# Mutating an antibody Fv against a Bacteroides RelE/StbE toxin

The target is a RelE/StbE family addiction module toxin from Bacteroides.

Target sequence (residues unprefixed): MKIQYDIEAKRQIGEIFKYGKMKFGVQTALKYKEKLREKISTLKQNPLIGNIEWLLTDEEHEYRFLLVKPYKIIYSIKGDIIRIHLFWHIHRNPDILKDYPIGVCEEVSPYGKM

Starting Fv (heavy chain H:, light chain L:, each numbered sequentially): VH: QVQLQESGPGLVKPSETLSLTCTVSGFSISRAFLHWVRQAPGKGLEWLGVIYRDSQVQYNTPFTSRLTISVDTSKNQFSLKLSSVTAADTAVYYCARSRLHALAHWGQGTLVTVSS VL: EIVLTQSPDFQSVTPKEKVTITCRASQSVQYFLHWYQQKPDQSPKLLIKHAKTLESGIPSRFSGSGSGTDFTLTINSLEAEDAATYYCQQNLEFPLTFGQGTKLEIK

Here is the predicted structure of the unmutated complex.
């Protein structure tokens, strides 16, 4: 299994590190970033270990997540590729998650973007 | 055409296990989000649980120790087992399928009476 | 657990009048709020999904509004066939929960 990061996921790793460095210091930010990387690496041996993300998954598209508090690591599997889509703060409004172009193609939102 | 149909015994004795089956057609059962909902006579709707991707389950809190929802893909069926029933479990039981997170398709319902 | 409280519990209504039913959530459900109609001895029927989106085949006299904690189902010009019990339901978080229901009768 190969791990591939979407462009947005790469951007979010950078923002998480920048925020963590400013708030908690560089050593804490590095430790947390390594924690994220270690958790993601477990998917190579166990790609189905993450719980199904109820809000993003439909009959055509399956999304899963890993939890490293306070972030969900949103991923999917296609063939032998594990795609890391987003790092999502668990207290963030989930409506914003549906606005990302990661496969909410069957969902008809009453607001379009909430 | 999407169809859901509940089947099972209409009468169950107290302390025994209530067992129902929902037979489905018109969609892929293995990808579906399949729910059990019940309604006691003259009362409102009560969500019991969901199974999705034929292995993920979520049960309503009061039922976590008594309720099992399972899927048999080869028969296009999913099932409810509720153990240790009492008269409070007397209700019409519905199976339902959610689409885009709303319960879009419902079975006709089956009344189950718990009585000695 | 998210509690949904509907108002009123019961309403007797004159045909062709406007009817408003409310649903209040104990915490924000954002737009993850749906409305169902249940006629006597029938299964529930989805009317409105995601607060405002009318389900296919539902008459345009039905509409929904709201977000967050306060939601409204409106029937503009009530018809006799609209006599039923109406339920709101949230699916933002498990367990999924329903409101207690609002029964409409025709005068």
């Amino acid at each position: 299994m190969k791990i591939q990061y979407d462009i947005e996921a790469k951007r979010q790793i950078g923002e998480i590190f920048k925020y963590g460095k400013m708030k908690f210091g560089v050593q804490t930010a590095l430790k947390y970033k390594e924690k994220l990387r270690e958790k993601i690496s477990t998917l190579k041996q166990n790609p189905l270990i993450g719980n199904i993300e109820w809000l993003l998954t439909d009959e055509e598209h399956e999304y899963r997540f890993l939890l490293v508090k306070p972030y969900k690591i949103i991923y999917s599997i296609k063939g032998d590729i594990i795609r890391i889509h987003l790092f999502w703060h668990i207290h963030r409004n989930p409506d914003i998650l549906k606005d990302y172009p990661i496969g909410v193609c069957e969902e008809v939102s009453p607001y379009g973007k909430m | 055409q999407v169809q859901l149909q509940e089947s099972g015994p209409g009468l169950v004795k107290p302390s025994e296990t209530l067992s129902l089956t929902c037979t489905v057609s018109g969609f892929s059962i293995s990808r579906a989000f399949l729910h059990w909902v019940r309604q006691a006579p003259g009362k409102g709707l009560e969500w019991l649980g969901v199974i999705y991707r034929d292995s993920q389950v979520q049960y309503n809190t009061p039922f976590t120790s008594r309720l099992t929802i399972s899927v048999d893909t080869s028969k296009n069926q999913f099932s409810l087992k509720l153990s240790s029933v009492t008269a409070a479990d007397t209700a019409v039981y519905y199976c339902a399928r959610s689409r885009l997170h709303a319960l879009a398709h419902w079975g006709q319902g089956t009344l189950v009476t718990v009585s000695s | 657990e998210i509690v949904l409280t509907q108002s009123p519990d019961f309403q007797s209504v004159t045909p062709k009048e406007k009817v408003t039913i409310t649903c209040r959530a104990s915490q924000s459900v954002q737009y993850f709020l749906h409305w169902y109609q249940q006629k006597p001895d029938q299964s529930p029927k989805l009317l409105i999904k995601h607060a405002k989106t009318l389900e296919s085949g539902i008459p345009s006299r039905f509409s929904g509004s709201g977000s967050g904690t306060d939601f409204t189902l409106t029937i503009n010009s009530l018809e006799a066939e609209d006599a039923a019990t109406y339920y709101c339901q949230q699916n933002l978080e498990f367990p999924l929960t329903f409101g207690q229901g609002t029964k409409l009768e025709i005068k």

Every structure and binding effect here is a computational prediction, with no experimental measurement behind it.

## Candidate 1

What happens with V to I at position H:57 and Q to Y at position L:30? H:V57 has no steady target contact, while L:Q30 rests against P94 and D95.

Predicted binding is stronger, and this candidate becomes the parent for further mutations. H:I57 still makes no lasting contact, but L:Y30 also reaches N93. The broad ring plausibly helps, though neither mutation is tested alone.

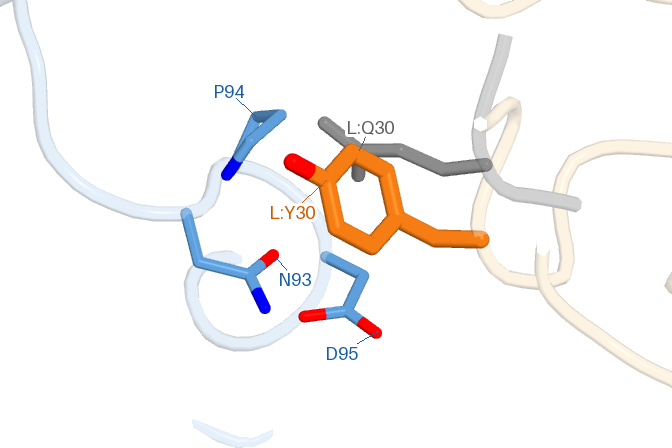
Q to Y at position L:30 near N93, P94 and D95, with the old side chain gray, the new orange and target residues blue. In every panel, a dashed line is a polar contact in that particular model; the discussion ignores those that don't recur across predictions.

## Candidate 2

How does H to S at position H:101 fare? The histidine lies against W54 and hydrogen-bonds to its backbone.

The candidate is far less likely to bind, by the model, so the parent stays. No reliable bound structure emerges, but serine is presumably too short to do both jobs.

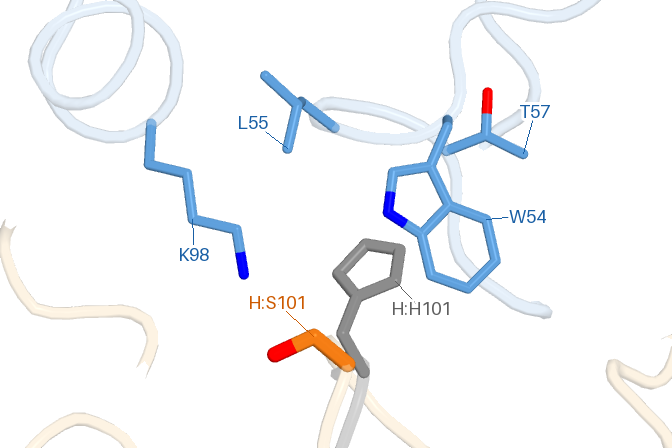
H to S at position H:101, overlaid on the parent's pose near W54, L55, T57 and K98.

## Candidate 3

L:H50 hydrogen-bonds to K98. What follows from H to Q at position L:50?

Predicted binding is essentially unchanged, and histidine is retained. Glutamine only grazes K98, and H:H101 stops leaning on W54. The bond to K98 apparently contributes little.

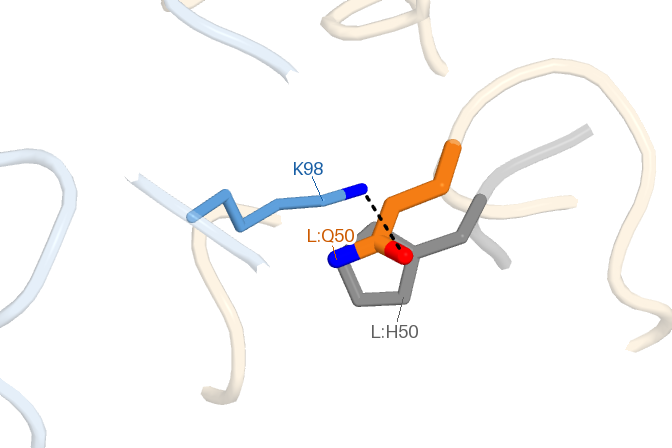
H to Q at position L:50, beside K98.

## Candidate 4

What about Y to S at position L:31, where the ring lies against D95 and K98 on a target helix?

This is predicted to boost binding greatly, giving a new parent. Serine hydrogen-bonds to D95 through both backbone and side chain, while L:Y30 loses its D95 contact. A small donor probably suits this carboxylate better than a bulky ring.

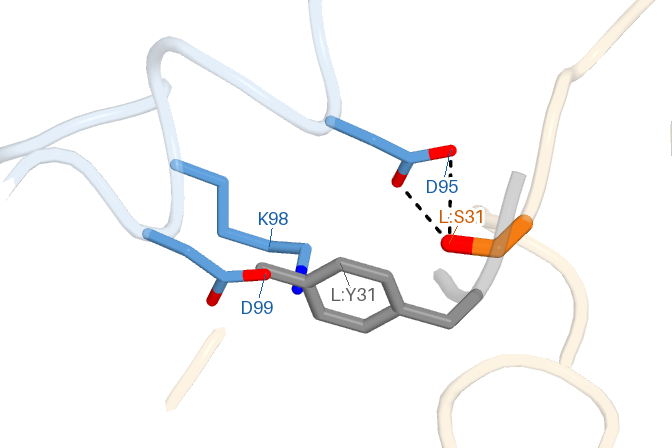
Y to S at position L:31, near D95, K98 and D99.

## Candidate 5

Next door, L:F32 touches L55, P94, D95 and K98. What does F to S at position L:32 do?

It is predicted to impair binding and is dropped. Serine hydrogen-bonds to K98, but the ring's packing disappears, as does the contact between L:H50 and K98. One polar bond seems a poor exchange for that surface.

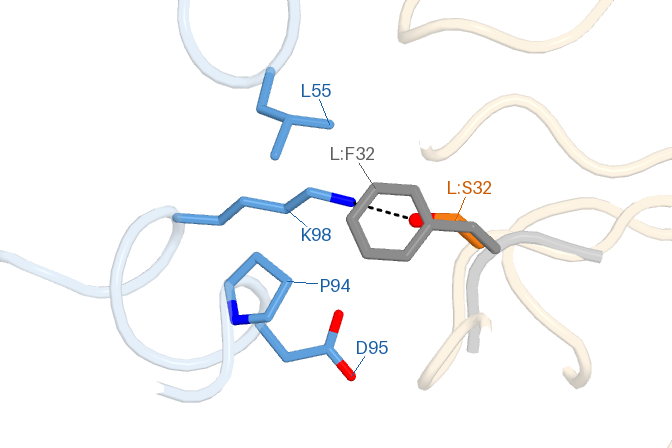
F to S at position L:32, among L55, P94, D95 and K98.

## Candidate 6

L:N91 hydrogen-bonds to W54 through its own backbone. Does N to S at position L:91 matter?

Predicted binding is stronger, and serine joins the parent. The same backbone bond persists, so the contacts do not explain the gain. Perhaps the smaller side chain fits more easily.

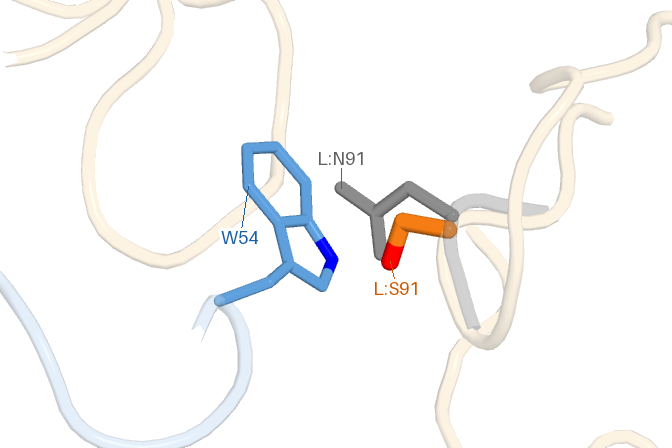
N to S at position L:91, beside W54.

## Candidate 7

What comes of F to K at position L:32, putting a charge where the ring meets L55, P94, D95 and K98?

Predicted binding is much weaker, and the parent stands. Lysine forms a salt bridge with D95, but H:H101 and L:H50 lose contact with K98, and H:H101 loses its bond to the L55 backbone. The ring may support its neighbours as well as cover the target.

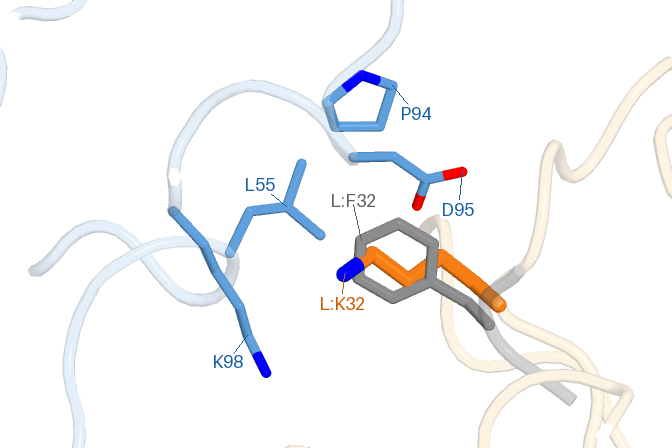
F to K at position L:32, among L55, P94, D95 and K98.

## Candidate 8

And F to Y at position L:32, which adds a hydroxyl to the ring touching those same residues?

The mutation is predicted to diminish binding and is not kept. Tyrosine holds L55 and P94 but gives up D95 and K98. The hydroxyl may be awkward to accommodate in a snug site.

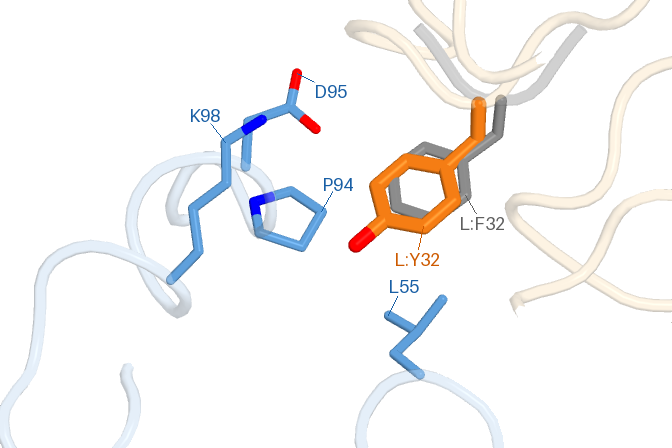
F to Y at position L:32, among L55, P94, D95 and K98.

## Candidate 9

L:S31 bonds to D95 through backbone and side chain. How does S to G at position L:31 compare?

By the model, this candidate is less likely to bind, so serine stays. Only the backbone bond survives, suggesting that the hydroxyl matters, although glycine may also loosen the loop.

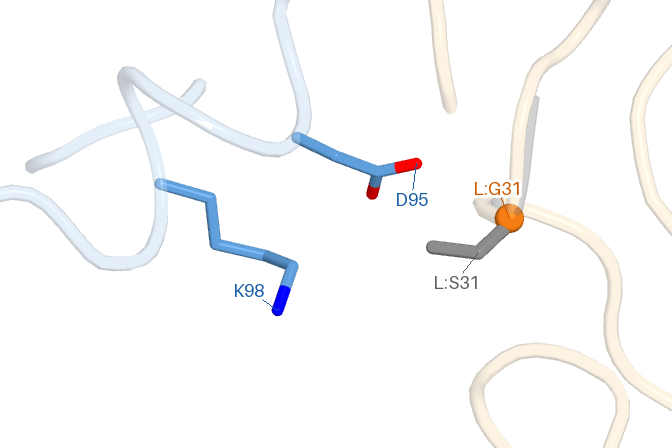
S to G at position L:31, near D95 and K98.

## Candidate 10

What should we expect from S to F at position L:91, whose backbone bonds to W54?

Predicted binding weakens, and the parent is unchanged. Phenylalanine loses that bond and merely brushes L55, while H:R53 and H:Q56 lose contacts with I52. Its bulk probably shifts the wider interface.

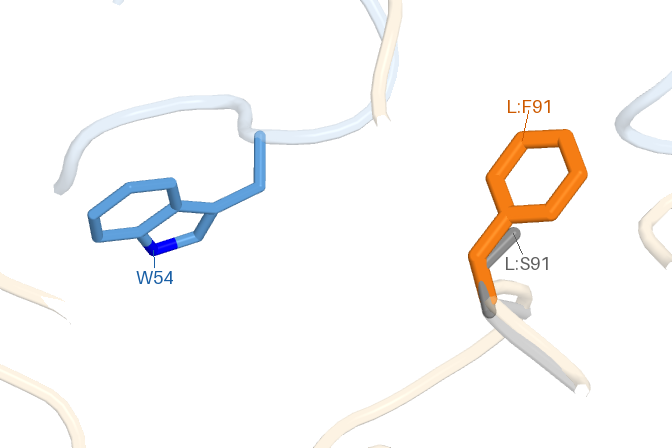
S to F at position L:91, beside W54.

## Candidate 11

What does F to A at position L:32 do, leaving a methyl where the ring touches L55, P94, D95 and K98?

It is predicted to impair binding severely and is set aside. Alanine makes no stable target contact, and H:H101 and L:H50 suffer the same losses as with lysine. This again suggests that the ring organizes the patch.

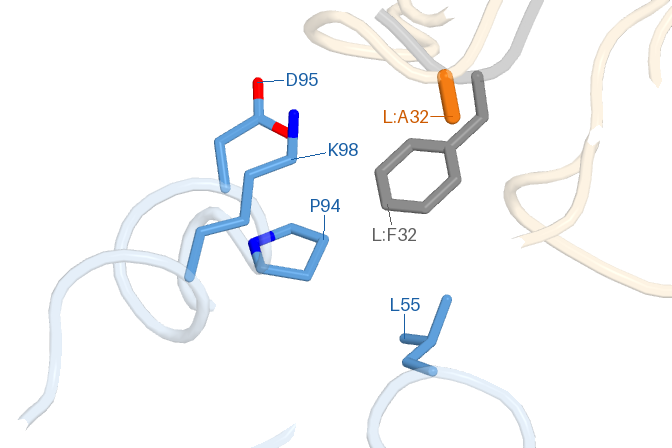
F to A at position L:32, among L55, P94, D95 and K98.

## Candidate 12

How do Y to L at position H:52 and S to I at position L:91 fare together? The tyrosine sits against I52 and W54, and the serine's backbone bonds to W54.

Predicted binding is weaker, so neither is carried forward. Both replacements keep those contacts, but H:R53 leaves T57 and H:H101 leaves K98. Either change in shape could be responsible.

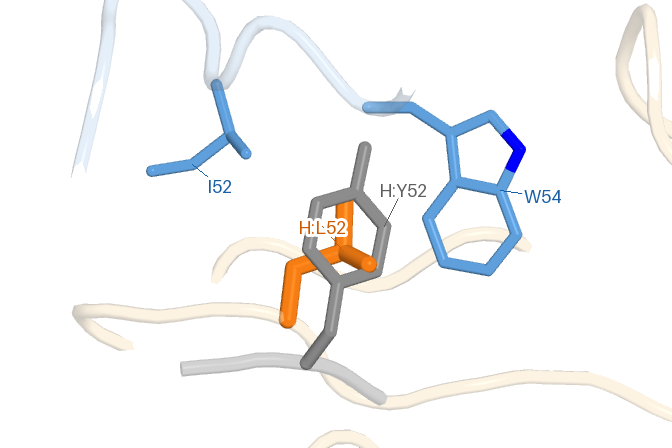
Y to L at position H:52, near I52 and W54.

## Candidate 13

L:L92 rests on P94. Where does L to F at position L:92 lead?

The candidate is much less likely to bind, by the model, and leucine remains. Phenylalanine touches both L55 and P94, but H:Q56 and H:H101 lose their bonds to the I52 and L55 backbones, respectively. The larger group seems to gain contact at other residues' expense.

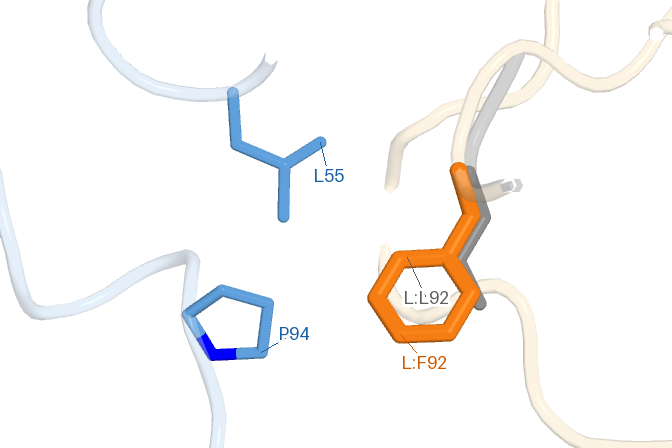
L to F at position L:92, near L55 and P94.

## Candidate 14

What if F to Y at position L:32 accompanies S to D at position L:91? In the parent, the ring spans L55, P94, D95 and K98, and the serine's backbone bonds to W54.

The pair is predicted to diminish binding sharply and is discarded. Those contacts survive, tyrosine adds a bond to the P94 backbone, and aspartate presses against W54. However, H:F33 loses D58 and E59, and H:Y52 loses W54. Since tyrosine alone costs less, aspartate likely adds a penalty, perhaps by partly burying its charge.

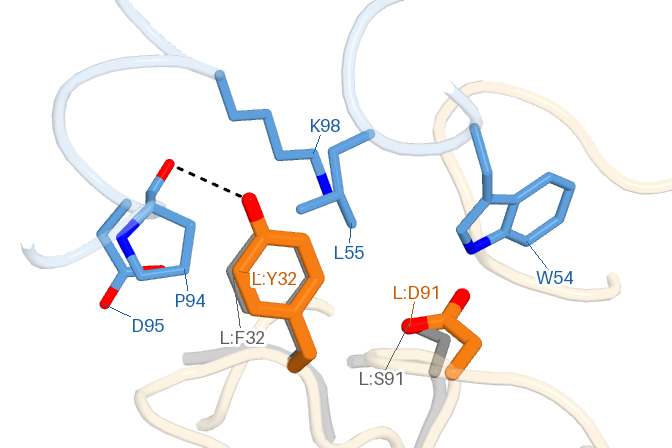
F to Y at position L:32 and S to D at position L:91, near W54, L55, P94, D95 and K98.

## Candidate 15

H:R53 touches I52 and T57, bonds to the D58 and E59 backbones, and forms a salt bridge with E62. What results from R to F at position H:53?

Predicted binding is weaker, so arginine stays. The ring lies against T57 and E62, but offers neither the charge nor the hydrogen-bond donors that appear to suit this acidic loop.

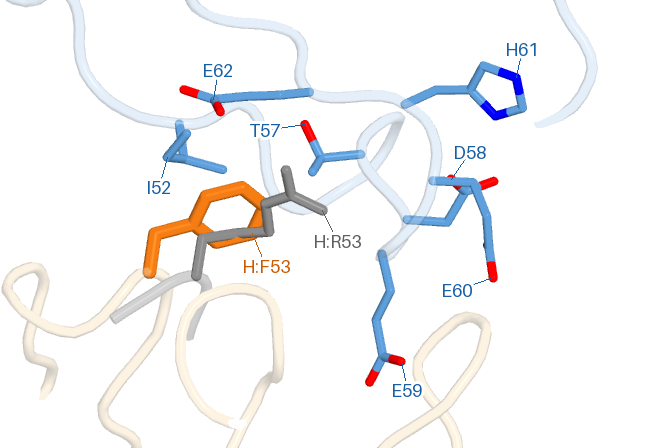
R to F at position H:53, near I52 and the loop from T57 to E62.

## Candidate 16

How about R to H at position H:53 with S to L at position H:55? The arginine engages the acidic loop, while the serine just skims I52 and R64.

Together they are predicted to impair binding, and the parent holds. Neither new residue contacts the target consistently. Shorter, mostly neutral histidine probably cannot stand in for arginine, though leucine's share is unknown.

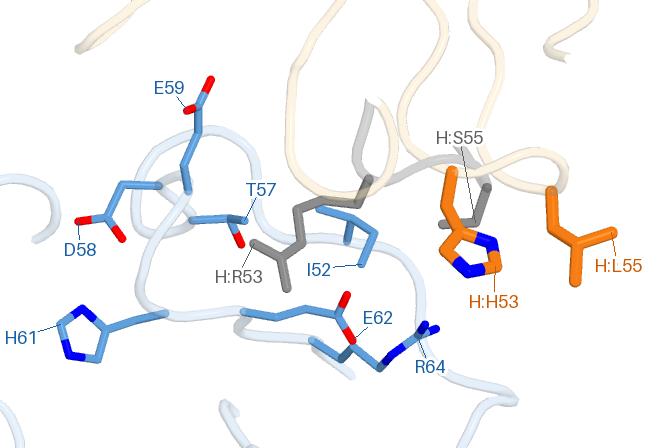
R to H at position H:53 and S to L at position H:55, near I52, D58, E59, E62 and R64.

## Candidate 17

H:R99 lies against E59. What is the effect of R to E at position H:99?

Binding is predicted to be weaker, and the mutation is left out. Glutamate finds no steady partner on the target, plausibly because E59 and its acidic neighbours repel it.

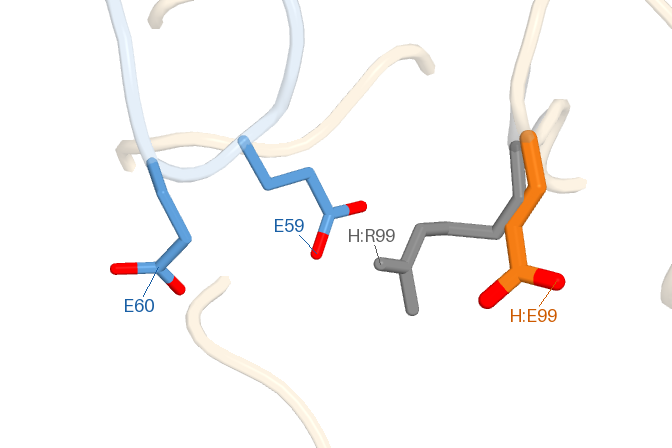
R to E at position H:99, near E59 and E60.

## What does this target want?

The best design is candidate 6, with much stronger predicted binding than the start. It carries H:I57, L:Y30, L:S31 and L:S91.

Final Fv: VH: QVQLQESGPGLVKPSETLSLTCTVSGFSISRAFLHWVRQAPGKGLEWLGVIYRDSQIQYNTPFTSRLTISVDTSKNQFSLKLSSVTAADTAVYYCARSRLHALAHWGQGTLVTVSS VL: EIVLTQSPDFQSVTPKEKVTITCRASQSVYSFLHWYQQKPDQSPKLLIKHAKTLESGIPSRFSGSGSGTDFTLTINSLEAEDAATYYCQQSLEFPLTFGQGTKLEIK

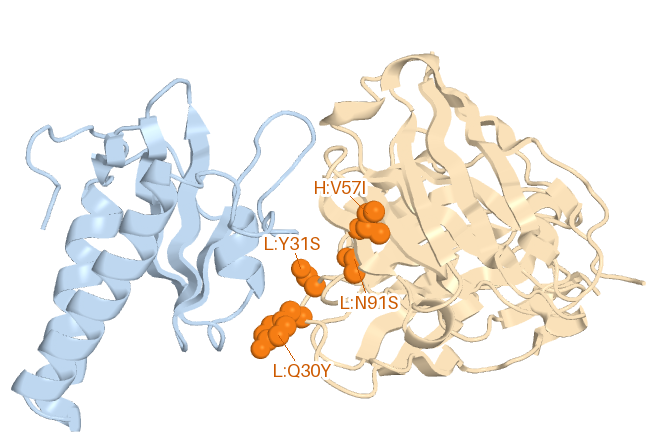
The final complex, with the target pale blue, the binder pale orange and side chains that differ from the start as orange spheres.

Around W54 and L55, the predictions favor rings and backbone hydrogen bonds. H:H101 supplies both, while H:F33, H:Y52, L:F94 and L:L96 add packing around W54. Along the acidic loop from D58 to E62, they favor long, positive side chains at H:53 and H:99, alongside the salt bridge from H:R97 to E59.

At the helix bearing P94, D95 and K98, they favor a small hydroxyl at L:31 and phenylalanine at L:32, where even tyrosine falls short. Tyrosine at L:30 may also help.

They disfavor extra bulk at L:91 and L:92, and negative charge at H:99 and probably L:91. A new contact is a poor bargain in these models when other residues lose theirs.